# Substitutions in a nanobody directed at a bacterial threonine transporter

The surface covered by the nanobody was a patch of helices and loops on a bacterial threonine transporter, where several acidic side chains lay among aromatic and aliphatic ones. All structures and binding effects described here are model predictions, and none should be taken as an experimental result.

Target sequence, possibly a single domain of the transporter: MTDTITQSSPFNSALETGLRSVAILAEACPDEFDLRRLLYFDYLVVHSSDADGPDSLHPNTPLRNGELLVRRGIIERGLLLFIGRSLVERHARADGIFYAASDGAGPFLECLQSAYSQTLRERAAWALDTFGSLDDDELKSYFDARFERWTREFQAVQQPPELQL

Starting nanobody: QVQLVESGGGLVQAGGSLRLSCAASGRNFEILREGWFRQAPGKERDIVAAISARRGRTYYADSVKGRFTISRDNAKNTVYLQMNSLKPEDTAVYYCNALVRDLESREIDFSWGQGTQVTVSS

The two are predicted to dock like this:
């Protein structure tokens, strides 16, 4: 299964992303994630090889400024789909909005038999086992360092040769 | 700052075994995950195996499953790769890699070793 559905439908992208969010939250149980933390873990699950992990679920693409905002919107729409199916719970807390897997999430995921769904659960387990103990500032620091190094490499490749005198 | 030093590489005949070690040294750090990668001549560096420091969960590339075993000694900050039933295609430079938390700055970054050569003769 590829990274995107061939037609890039917003609903189809939201469904796939929502499924990943269910897998992440089920693995995080009993912990709850806000949307920003889900954004980081969605990236880690899809692009695990960028974090020197197992082979990625999707082809690796450079992460750029602004792409995280687009992905945030897709995750929000995916969460709404699975809240409507009672697989994700939304909890308003004093310090923000948090999401948790419902009791039905684990059994739902176990019923999925495709190679993609099995790999997805393995990647969620790896991501949570590797990065789950990091707080949000530590996660941000990890991502900032990785984007910064990647951005420098990209800019170095595109810099023009020095002017000849 | 963390330094990773690989050892245990060498020349071995096909069907033989080697055990690689990667010792981590430095101050005020925590290792979150370690892995072994390899690079054969003319090829890209590929993951071989990885192990999480917290729960010991392992990953293996398909080409080495059943033959290689990754393990970790937390007391020594050392990760091992036991390589059995070696084949000529396993010939490569093997690199240790670790995701590290600095306990003072709270920064998270990767560290890489210099590599150790493994050569498997037919």
């Amino acid at each position: 299964m590829t990274d995107t559905i061939t037609q890039s439908s917003p609903f189809n992208s939201a469904l796939e992303t929502g499924l990943r969010s269910v897998a992440i939250l089920a693995e995080a149980c009993p912990d709850e994630f806000d949307l920003r933390r889900l954004l980081y873990f969605d990236y880690l699950v899809v692009h695990s090889s960028d974090a020197d992990g197992p082979d990625s679920l999707h082809p690796n693409t450079p992460l750029r400024n602004g792409e995280l905002l687009v992905r945030r919107g897709i995750i929000e729409r995916g969460l709404l789909l699975f809240i409507g199916r009672s697989l994700v719970e939304r909890h308003a807390r004093a310090d923000g909005i948090f999401y948790a897997a419902s009791d039905g999430a684990g059994p739902f995921l176990e019923c999925l038999q495709s190679a993609y769904s099995q790999t997805l659960r393995e990647r969620a387990a790896w991501a949570l086992d590797t990065f789950g103990s990091l707080d949000d500032d530590e996660l941000k620091s990890y991502f900032d360092a990785r984007f910064e190094r990647w951005t420098r490499e990209f800019q170095a490749v595109q810099q023009p040769p020095e002017l000849q005198l | 700052q963390v330094q990773l030093v690989e050892s245990g590489g060498g020349l071995v005949q096909a069907g033989g075994s080697l055990r690689l070690s990667c010792a981590a040294s430095g101050r005020n750090f925590e290792i979150l995950r370690e892995g072994w990668f390899r690079q054969a001549p003319g090829k890209e560096r590929d993951i071989v195996a990885a192990i999480s420091a917290r729960r010991g969960r392992t990953y293996y590339a398909d080409s080495v499953k059943g033959r290689f075993t990754i393990s970790r000694d937390n007391a020594k900050n050392t990760v091992y790769l036991q390589m059995n039933s070696l084949k000529p295609e396993d010939t490569a430079v093997y690199y240790c890699n670790a995701l590290v938390r600095d306990l003072e700055s709270r920064e998270i970054d990767f560290s890489w070793g210099q590599g150790t050569q493994v050569t498997v003769s037919s």

Residues are numbered sequentially along each chain, not by an antibody scheme. At the outset, CDR1 and the framework met the target around its D52 loop, CDR2 reached target A125 and D129, and CDR3 lay along the stretch from target F131 to R149. Each design was made from, and compared with, the best one so far, called the parent.

## 1. R57K, R101K and R106I

Three nanobody arginines were replaced together. R57 in CDR2 had hydrogen-bonded to the backbone of target A125, while in CDR3, R101 had formed a salt bridge with target E138, and R106 with both D135 and E138.

The modelled interaction got weaker, and the variant could not be placed reliably. Lysine keeps the charge but offers fewer hydrogen bonds, and isoleucine offers neither, although no single substitution could be blamed.

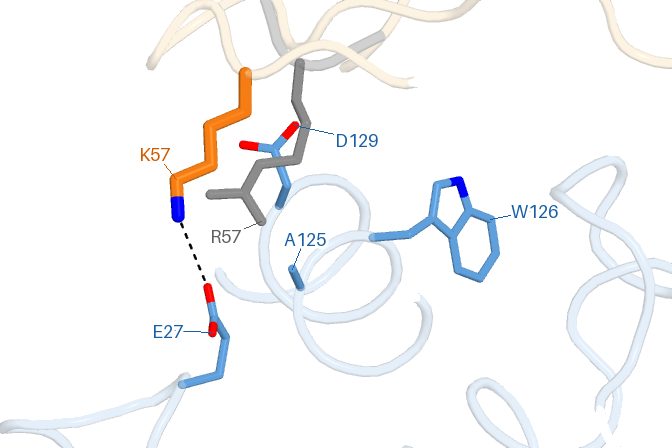
R57K near target E27, A125, W126 and D129, with the old side chain gray, the new one orange and target residues blue. In every panel, a dashed line is a polar contact in that particular model; the discussion ignores those that don't recur across predictions.

## 2. N97Y

N97, in CDR3, had rested against target D52 and was exchanged for tyrosine.

This was predicted to destabilize the complex, and left the binding mode uncertain. The ring may have been too bulky for a space that suited a small amide.

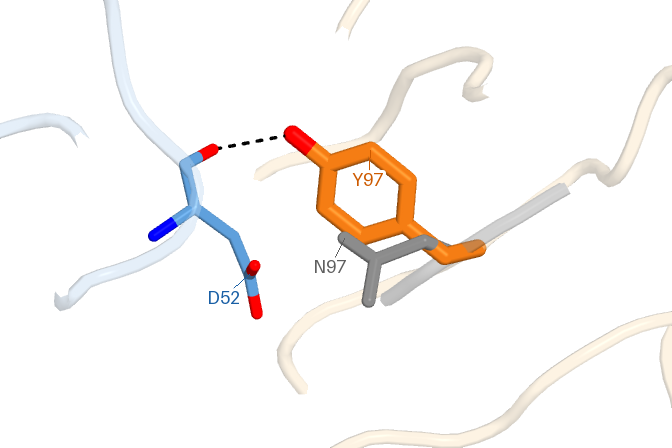
N97Y beside target D52.

## 3. L99T, I108T and D109H

In CDR3, L99 had contacted target F131 and Y142, I108 had lain against target L134, E138 and Y142, and D109 had paired with target R149.

With all three replaced, the modelled interaction became much weaker, and no dependable arrangement emerged. Losing nonpolar surface and a salt bridge at once may have been too costly, but the individual effects were not separable.

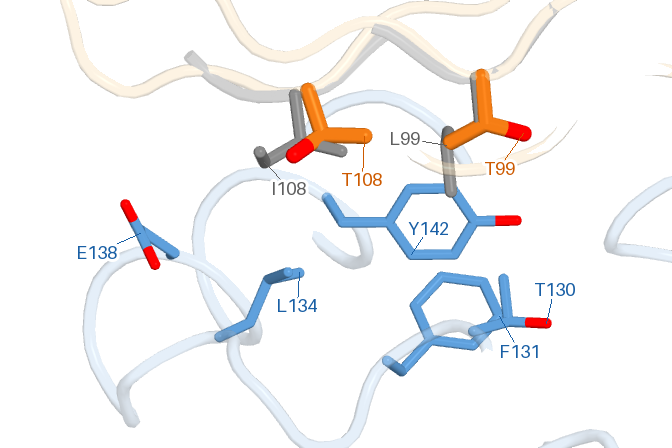
I108T and L99T laid onto the parent's pose, with target T130, F131, L134, E138 and Y142.

## 4. R101P

Proline replaced the CDR3 residue R101, a salt-bridge partner of target E138.

A large destabilization of the complex was predicted, with the nanobody's position unresolved. Proline both removes the charge and restricts the backbone, and either could have disturbed the loop's fit.

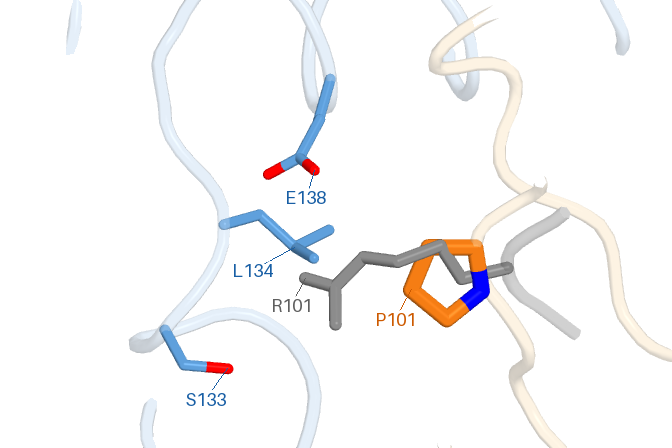
R101P with target S133, L134 and E138.

## 5. S52I and R106K

The nanobody's S52, in CDR2, had hydrogen-bonded to target D129, and its R106 had bridged to target D135 and E138.

Together the substitutions made the modelled interaction far weaker, and gave no trustworthy contacts. Isoleucine cannot donate a side-chain hydrogen bond to a carboxylate, which offered one explanation, though the lysine may also have contributed.

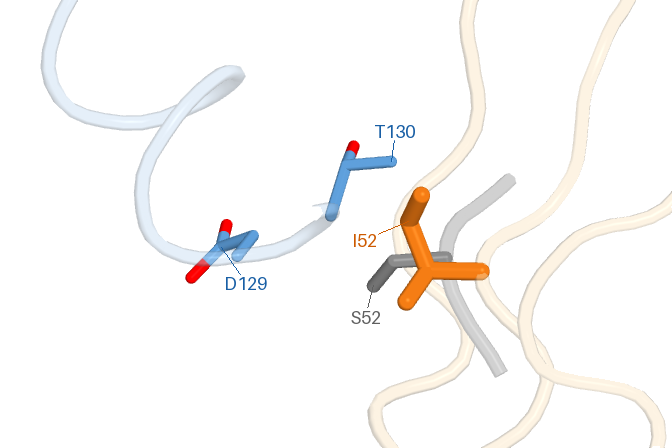
S52I near target D129 and T130.

## 6. R106F

Here R106 alone was changed, putting phenylalanine where arginine had engaged target D135 and E138.

The modelled interaction weakened, and the pose became doubtful. An uncharged ring is a poor partner for two carboxylates, so the lost salt bridges were the likely cause.

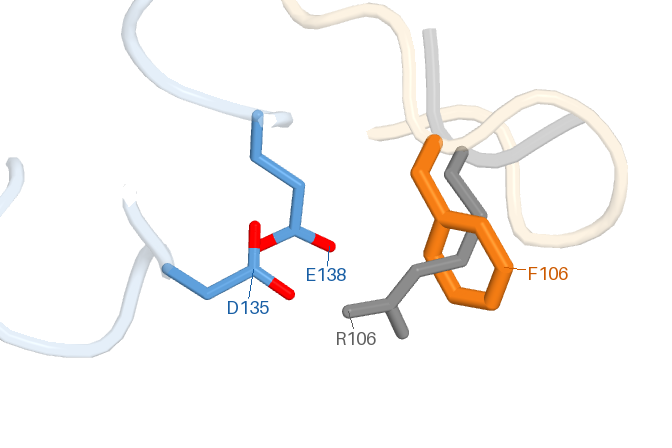
R106F laid onto the parent's pose, beside target D135 and E138.

## 7. R33M, Y59F and I108V

R33 in CDR1 had hydrogen-bonded to the backbone of target D52 and touched T130. Y59 in CDR2 had rested on target P54, and I108 in CDR3 on target L134, E138 and Y142.

The combination was predicted to stabilize the complex greatly, and it became the parent. The nanobody shifted, bringing M33 against target L57 and W126, and F59 against target D52, G53 and P54. V108 kept the isoleucine's partners and added a backbone hydrogen bond with target S141, while R101 gained contact with target L134. Framework contacts from F37 and I47 were lost, as was the hydrogen bond from nanobody R57. Methionine's access to a hydrophobic patch may have helped, but none of the three substitutions was tested alone.

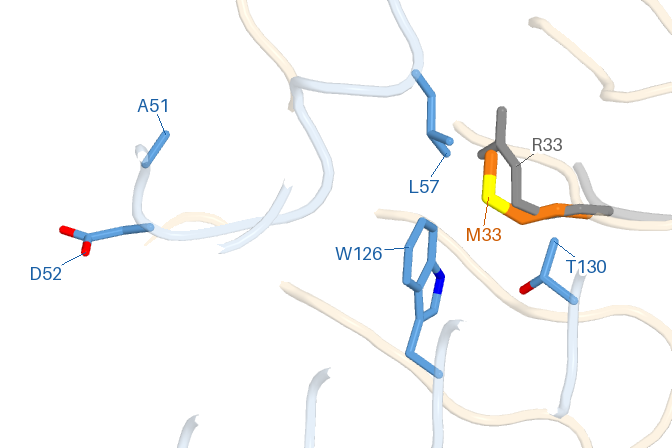
R33M among target A51, D52, L57, W126 and T130.

## 8. L32R, G56M and F59L

In the new parent, L32 of CDR1 lay against target L134. In CDR2, G56 only grazed target D129, and F59 covered target D52, G53 and P54.

Replacing them left the modelled interaction much weaker, without a reliable pose. A charge beside a leucine, added bulk at a glycine and the loss of an aromatic ring were all plausible causes.

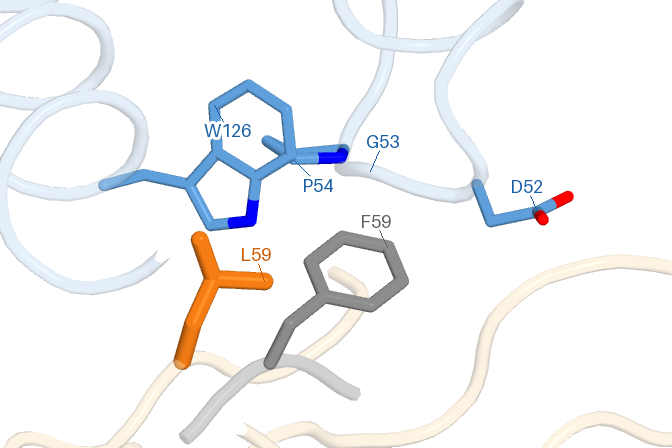
F59L with target D52, G53, P54 and W126.

## 9. R54I and F110H

The nanobody's R54, in CDR2, had formed a salt bridge with target D129, and F110 in CDR3 had contacted target L57 and Y142.

The modelled interaction got stronger, and both substitutions were carried forward. In a pose that shifted again, I54 made no lasting contact, whereas H110 hydrogen-bonded to target Y142 and the backbone of A51, and touched D52 and R146. F37 and I47 regained the target's D52 loop, M33 traded target W126 for D129, and L32 left target L134. R55 lost a backbone hydrogen bond with target D129. Histidine's ability to combine ring contact with hydrogen bonding probably suited this partly polar site, although its effect was not separated from that of R54I.

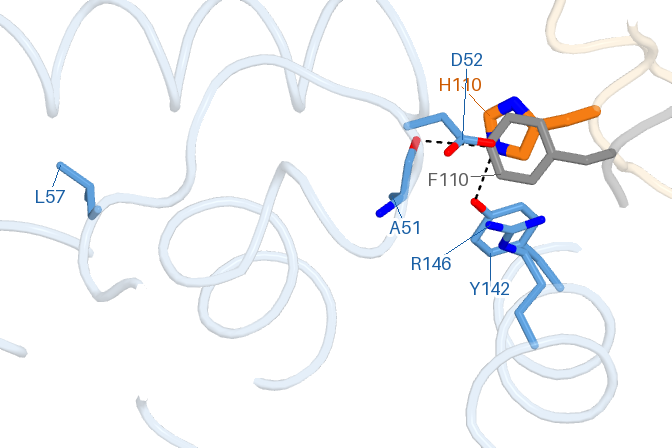
F110H among target A51, D52, L57, Y142 and R146.

## 10. A53V

A53, in CDR2, had no persistent contact with the target and was enlarged to valine.

The predicted stability of the complex was essentially unchanged, so the parent was retained. The valine also stayed clear of the target, which probably explained its neutrality. A hydrogen bond appeared between H110 and target D52 without evident benefit.

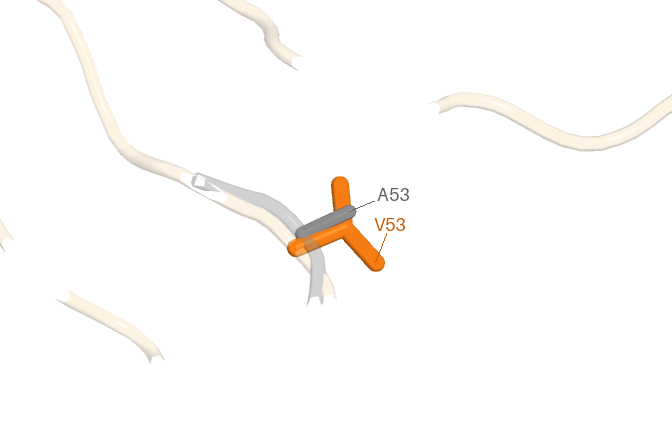
A53V, with no target residue close enough to be drawn.

## 11. L32K and L99G

By now L32 only brushed target D129, T130, S133 and L134, while L99 still lay against target F131 and Y142.

The pair was predicted to destabilize the complex severely, and the binding mode was ill defined. Glycine may have left a gap and loosened CDR3, or lysine may have been unsuitable in CDR1.

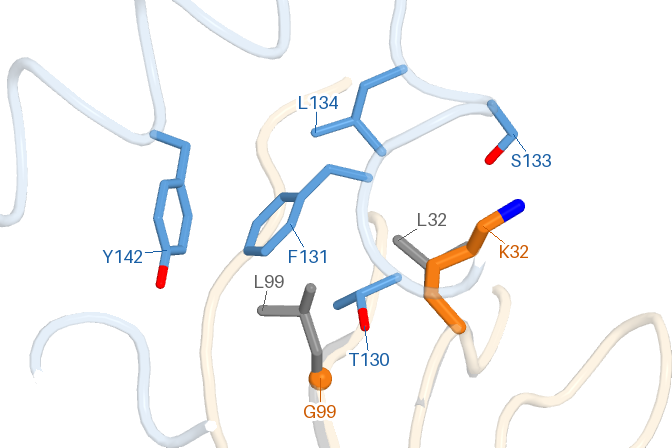
L32K and L99G laid onto the parent's pose, with target T130, F131, S133, L134 and Y142.

## 12. S52D, R106S and V108L

Nanobody S52 had hydrogen-bonded to target D129, R106 had paired with target E138, and V108 had touched target L134.

The modelled interaction weakened sharply, and no convincing placement was found. The design set an aspartate next to a target carboxylate and removed a positive charge, both probably unfavorable on an acidic surface. The leucine's share remained unknown.

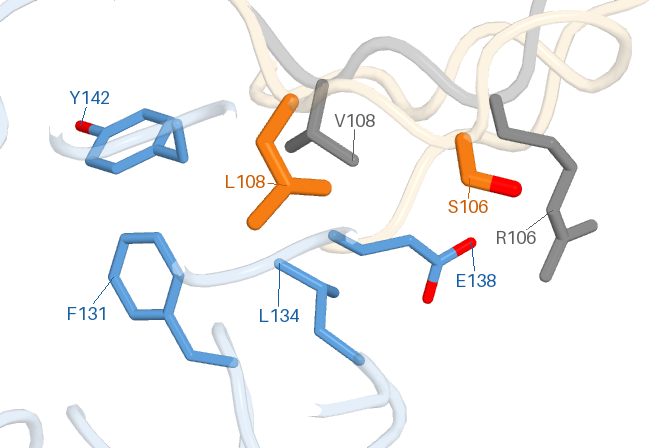
V108L and R106S laid onto the parent's pose, with target F131, L134, E138 and Y142.

## 13. L32Q

Glutamine, similar in size but polar, replaced L32, which had made only glancing contact with target D129, T130, S133 and L134.

This single substitution was predicted to destabilize the complex greatly, leaving the pose uncertain. Such light contacts did not explain so large an effect.

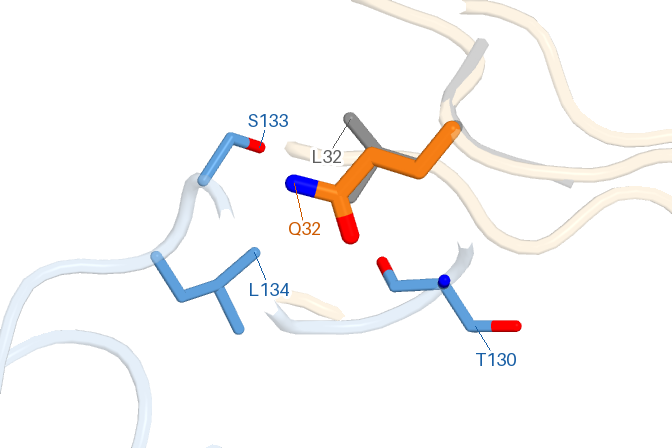
L32Q laid onto the parent's pose, near target T130, S133 and L134.

## 14. L32Y

The same leucine, at the fringe of target T130 and L134, was next exchanged for tyrosine.

The modelled interaction was again far weaker, with no dependable geometry. Since an amide and a large ring both fared poorly, leucine's particular nonpolar shape may have mattered, perhaps in supporting the nanobody's own loops.

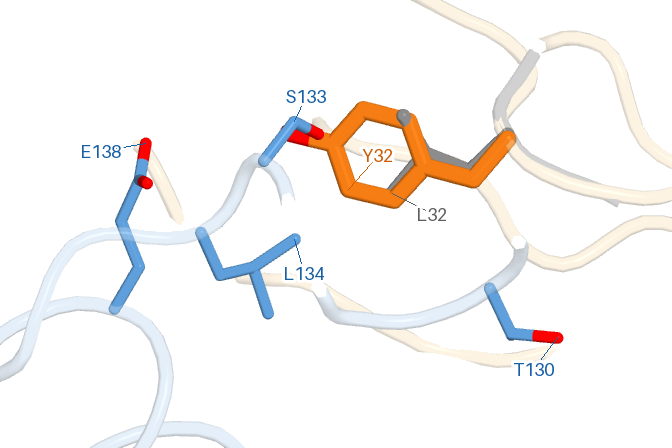
L32Y laid onto the parent's pose, near target T130, S133, L134 and E138.

## 15. L99T

Threonine was introduced on its own at L99, the CDR3 residue lying against target F131 and Y142.

The substitution was predicted to stabilize the complex, and this design became the parent. T99 contacted target T130 instead of the two rings. Elsewhere, M33 regained target W126, N97 hydrogen-bonded to target D52, and H110 settled against target A51. A shorter side chain may have let its neighbors seat more closely while still providing contact that glycine could not. The same substitution had been part of the much weaker design 3, where both the accompanying changes and the parent differed.

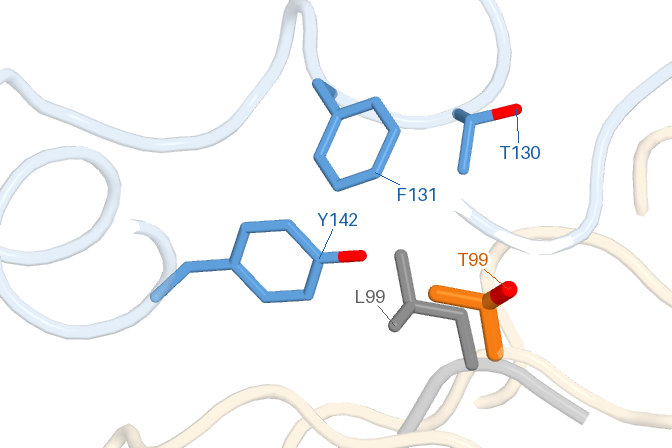
L99T with target T130, F131 and Y142.

## 16. H110L

In this parent, H110 touched target A51, D52 and Y142 and hydrogen-bonded to the last two.

With leucine in its place, the modelled interaction became much weaker. L110 retained only the contact with target D52, and N97 lost its hydrogen bond to that residue. The histidine therefore appeared to support a polar network that neither leucine nor the original phenylalanine could supply.

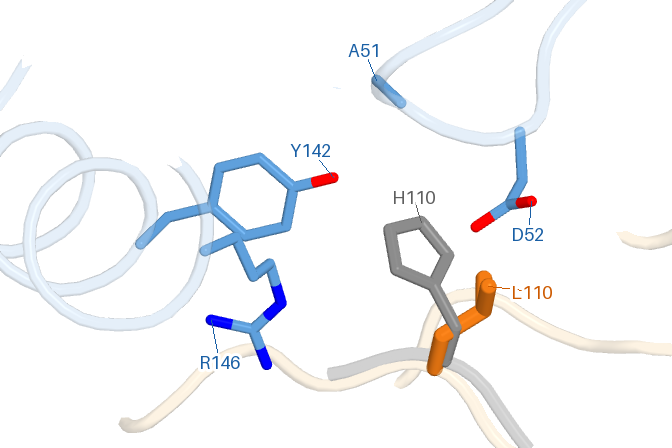
H110L with target A51, D52, Y142 and R146.

## 17. L32T

L32, now resting against target T130, was shortened to threonine.

A large destabilization was predicted, and the nanobody's placement was unreliable. Every replacement tried here was more polar than leucine, whether larger or smaller, which suggested a need for hydrophobic character beyond what the target contacts revealed.

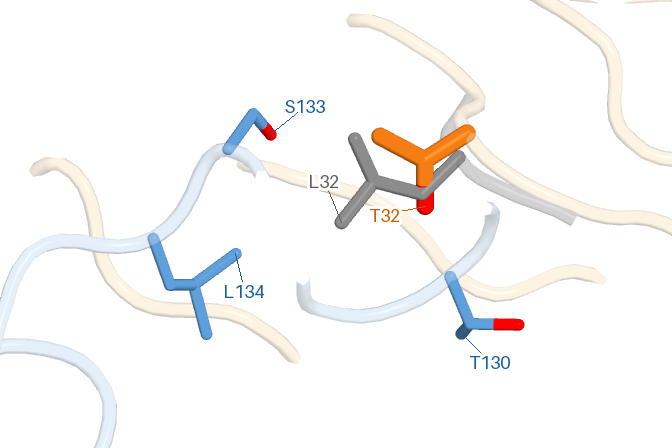
L32T laid onto the parent's pose, near target T130, S133 and L134.

## 18. M33F and R57Y

M33 had lain against target W126, D129 and T130. The nanobody's R57 had formed salt bridges with target E27 and D129 and touched A125.

Introducing the two aromatic residues made the modelled interaction far weaker, and no credible pose remained. Tyrosine could not replace the salt bridges, and a rigid phenylalanine may have fitted less well than methionine, but their contributions were not distinguished.

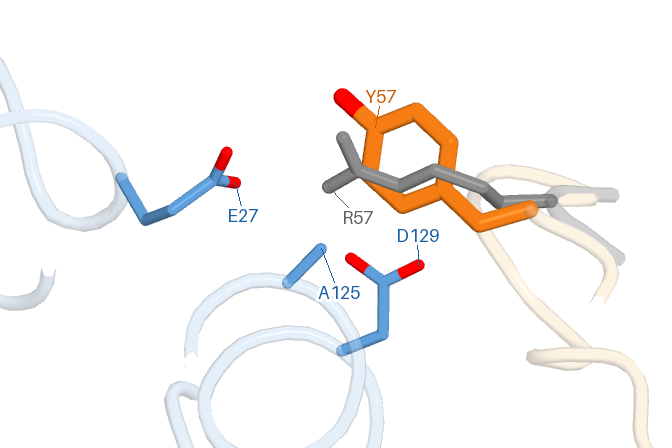
R57Y laid onto the parent's pose, with target E27, A125 and D129.

## The final nanobody and the preferences of the target

Design 15 was the best overall, carrying R33M, R54I, Y59F, L99T, I108V and F110H. Its modelled interaction was much stronger than that of the starting nanobody, and its interface was predicted with confidence.

Final sequence: QVQLVESGGGLVQAGGSLRLSCAASGRNFEILMEGWFRQAPGKERDIVAAISAIRGRTFYADSVKGRFTISRDNAKNTVYLQMNSLKPEDTAVYYCNATVRDLESREVDHSWGQGTQVTVSS

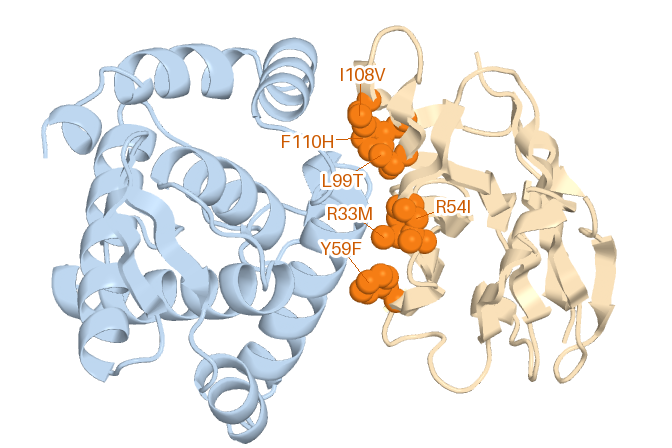
The final complex, with the target pale blue, the nanobody pale orange and the side chains that differ from the start as orange spheres.

The predictions favored positive charges and hydrogen-bond donors opposite the target's acidic residues. Nanobody S52, R55 and R57 gathered around target D129, with R57 also reaching E27, while R101 and R106 paired with target E138. At the target's D52 loop, the preference was for a compact amide at nanobody position 97 and a hydrogen-bonding histidine at 110, which also engaged target Y142. Framework residues F37 and I47 lay against this loop, and nanobody D109 paired with target R146.

Between these polar sites, the models favored moderate side chains: leucine at 32, threonine at 99 and, with evidence only from combined substitutions, methionine at 33 and valine at 108. Phenylalanine at 59, also introduced in combination, finished against target E122, A125 and W126. Position 53 tolerated valine, and the arginine at 54 appeared dispensable. The predictions argued against more polar residues at 32, a bulky ring at 97, proline at 101, loss of the arginine at 106 and a purely nonpolar side chain at 110.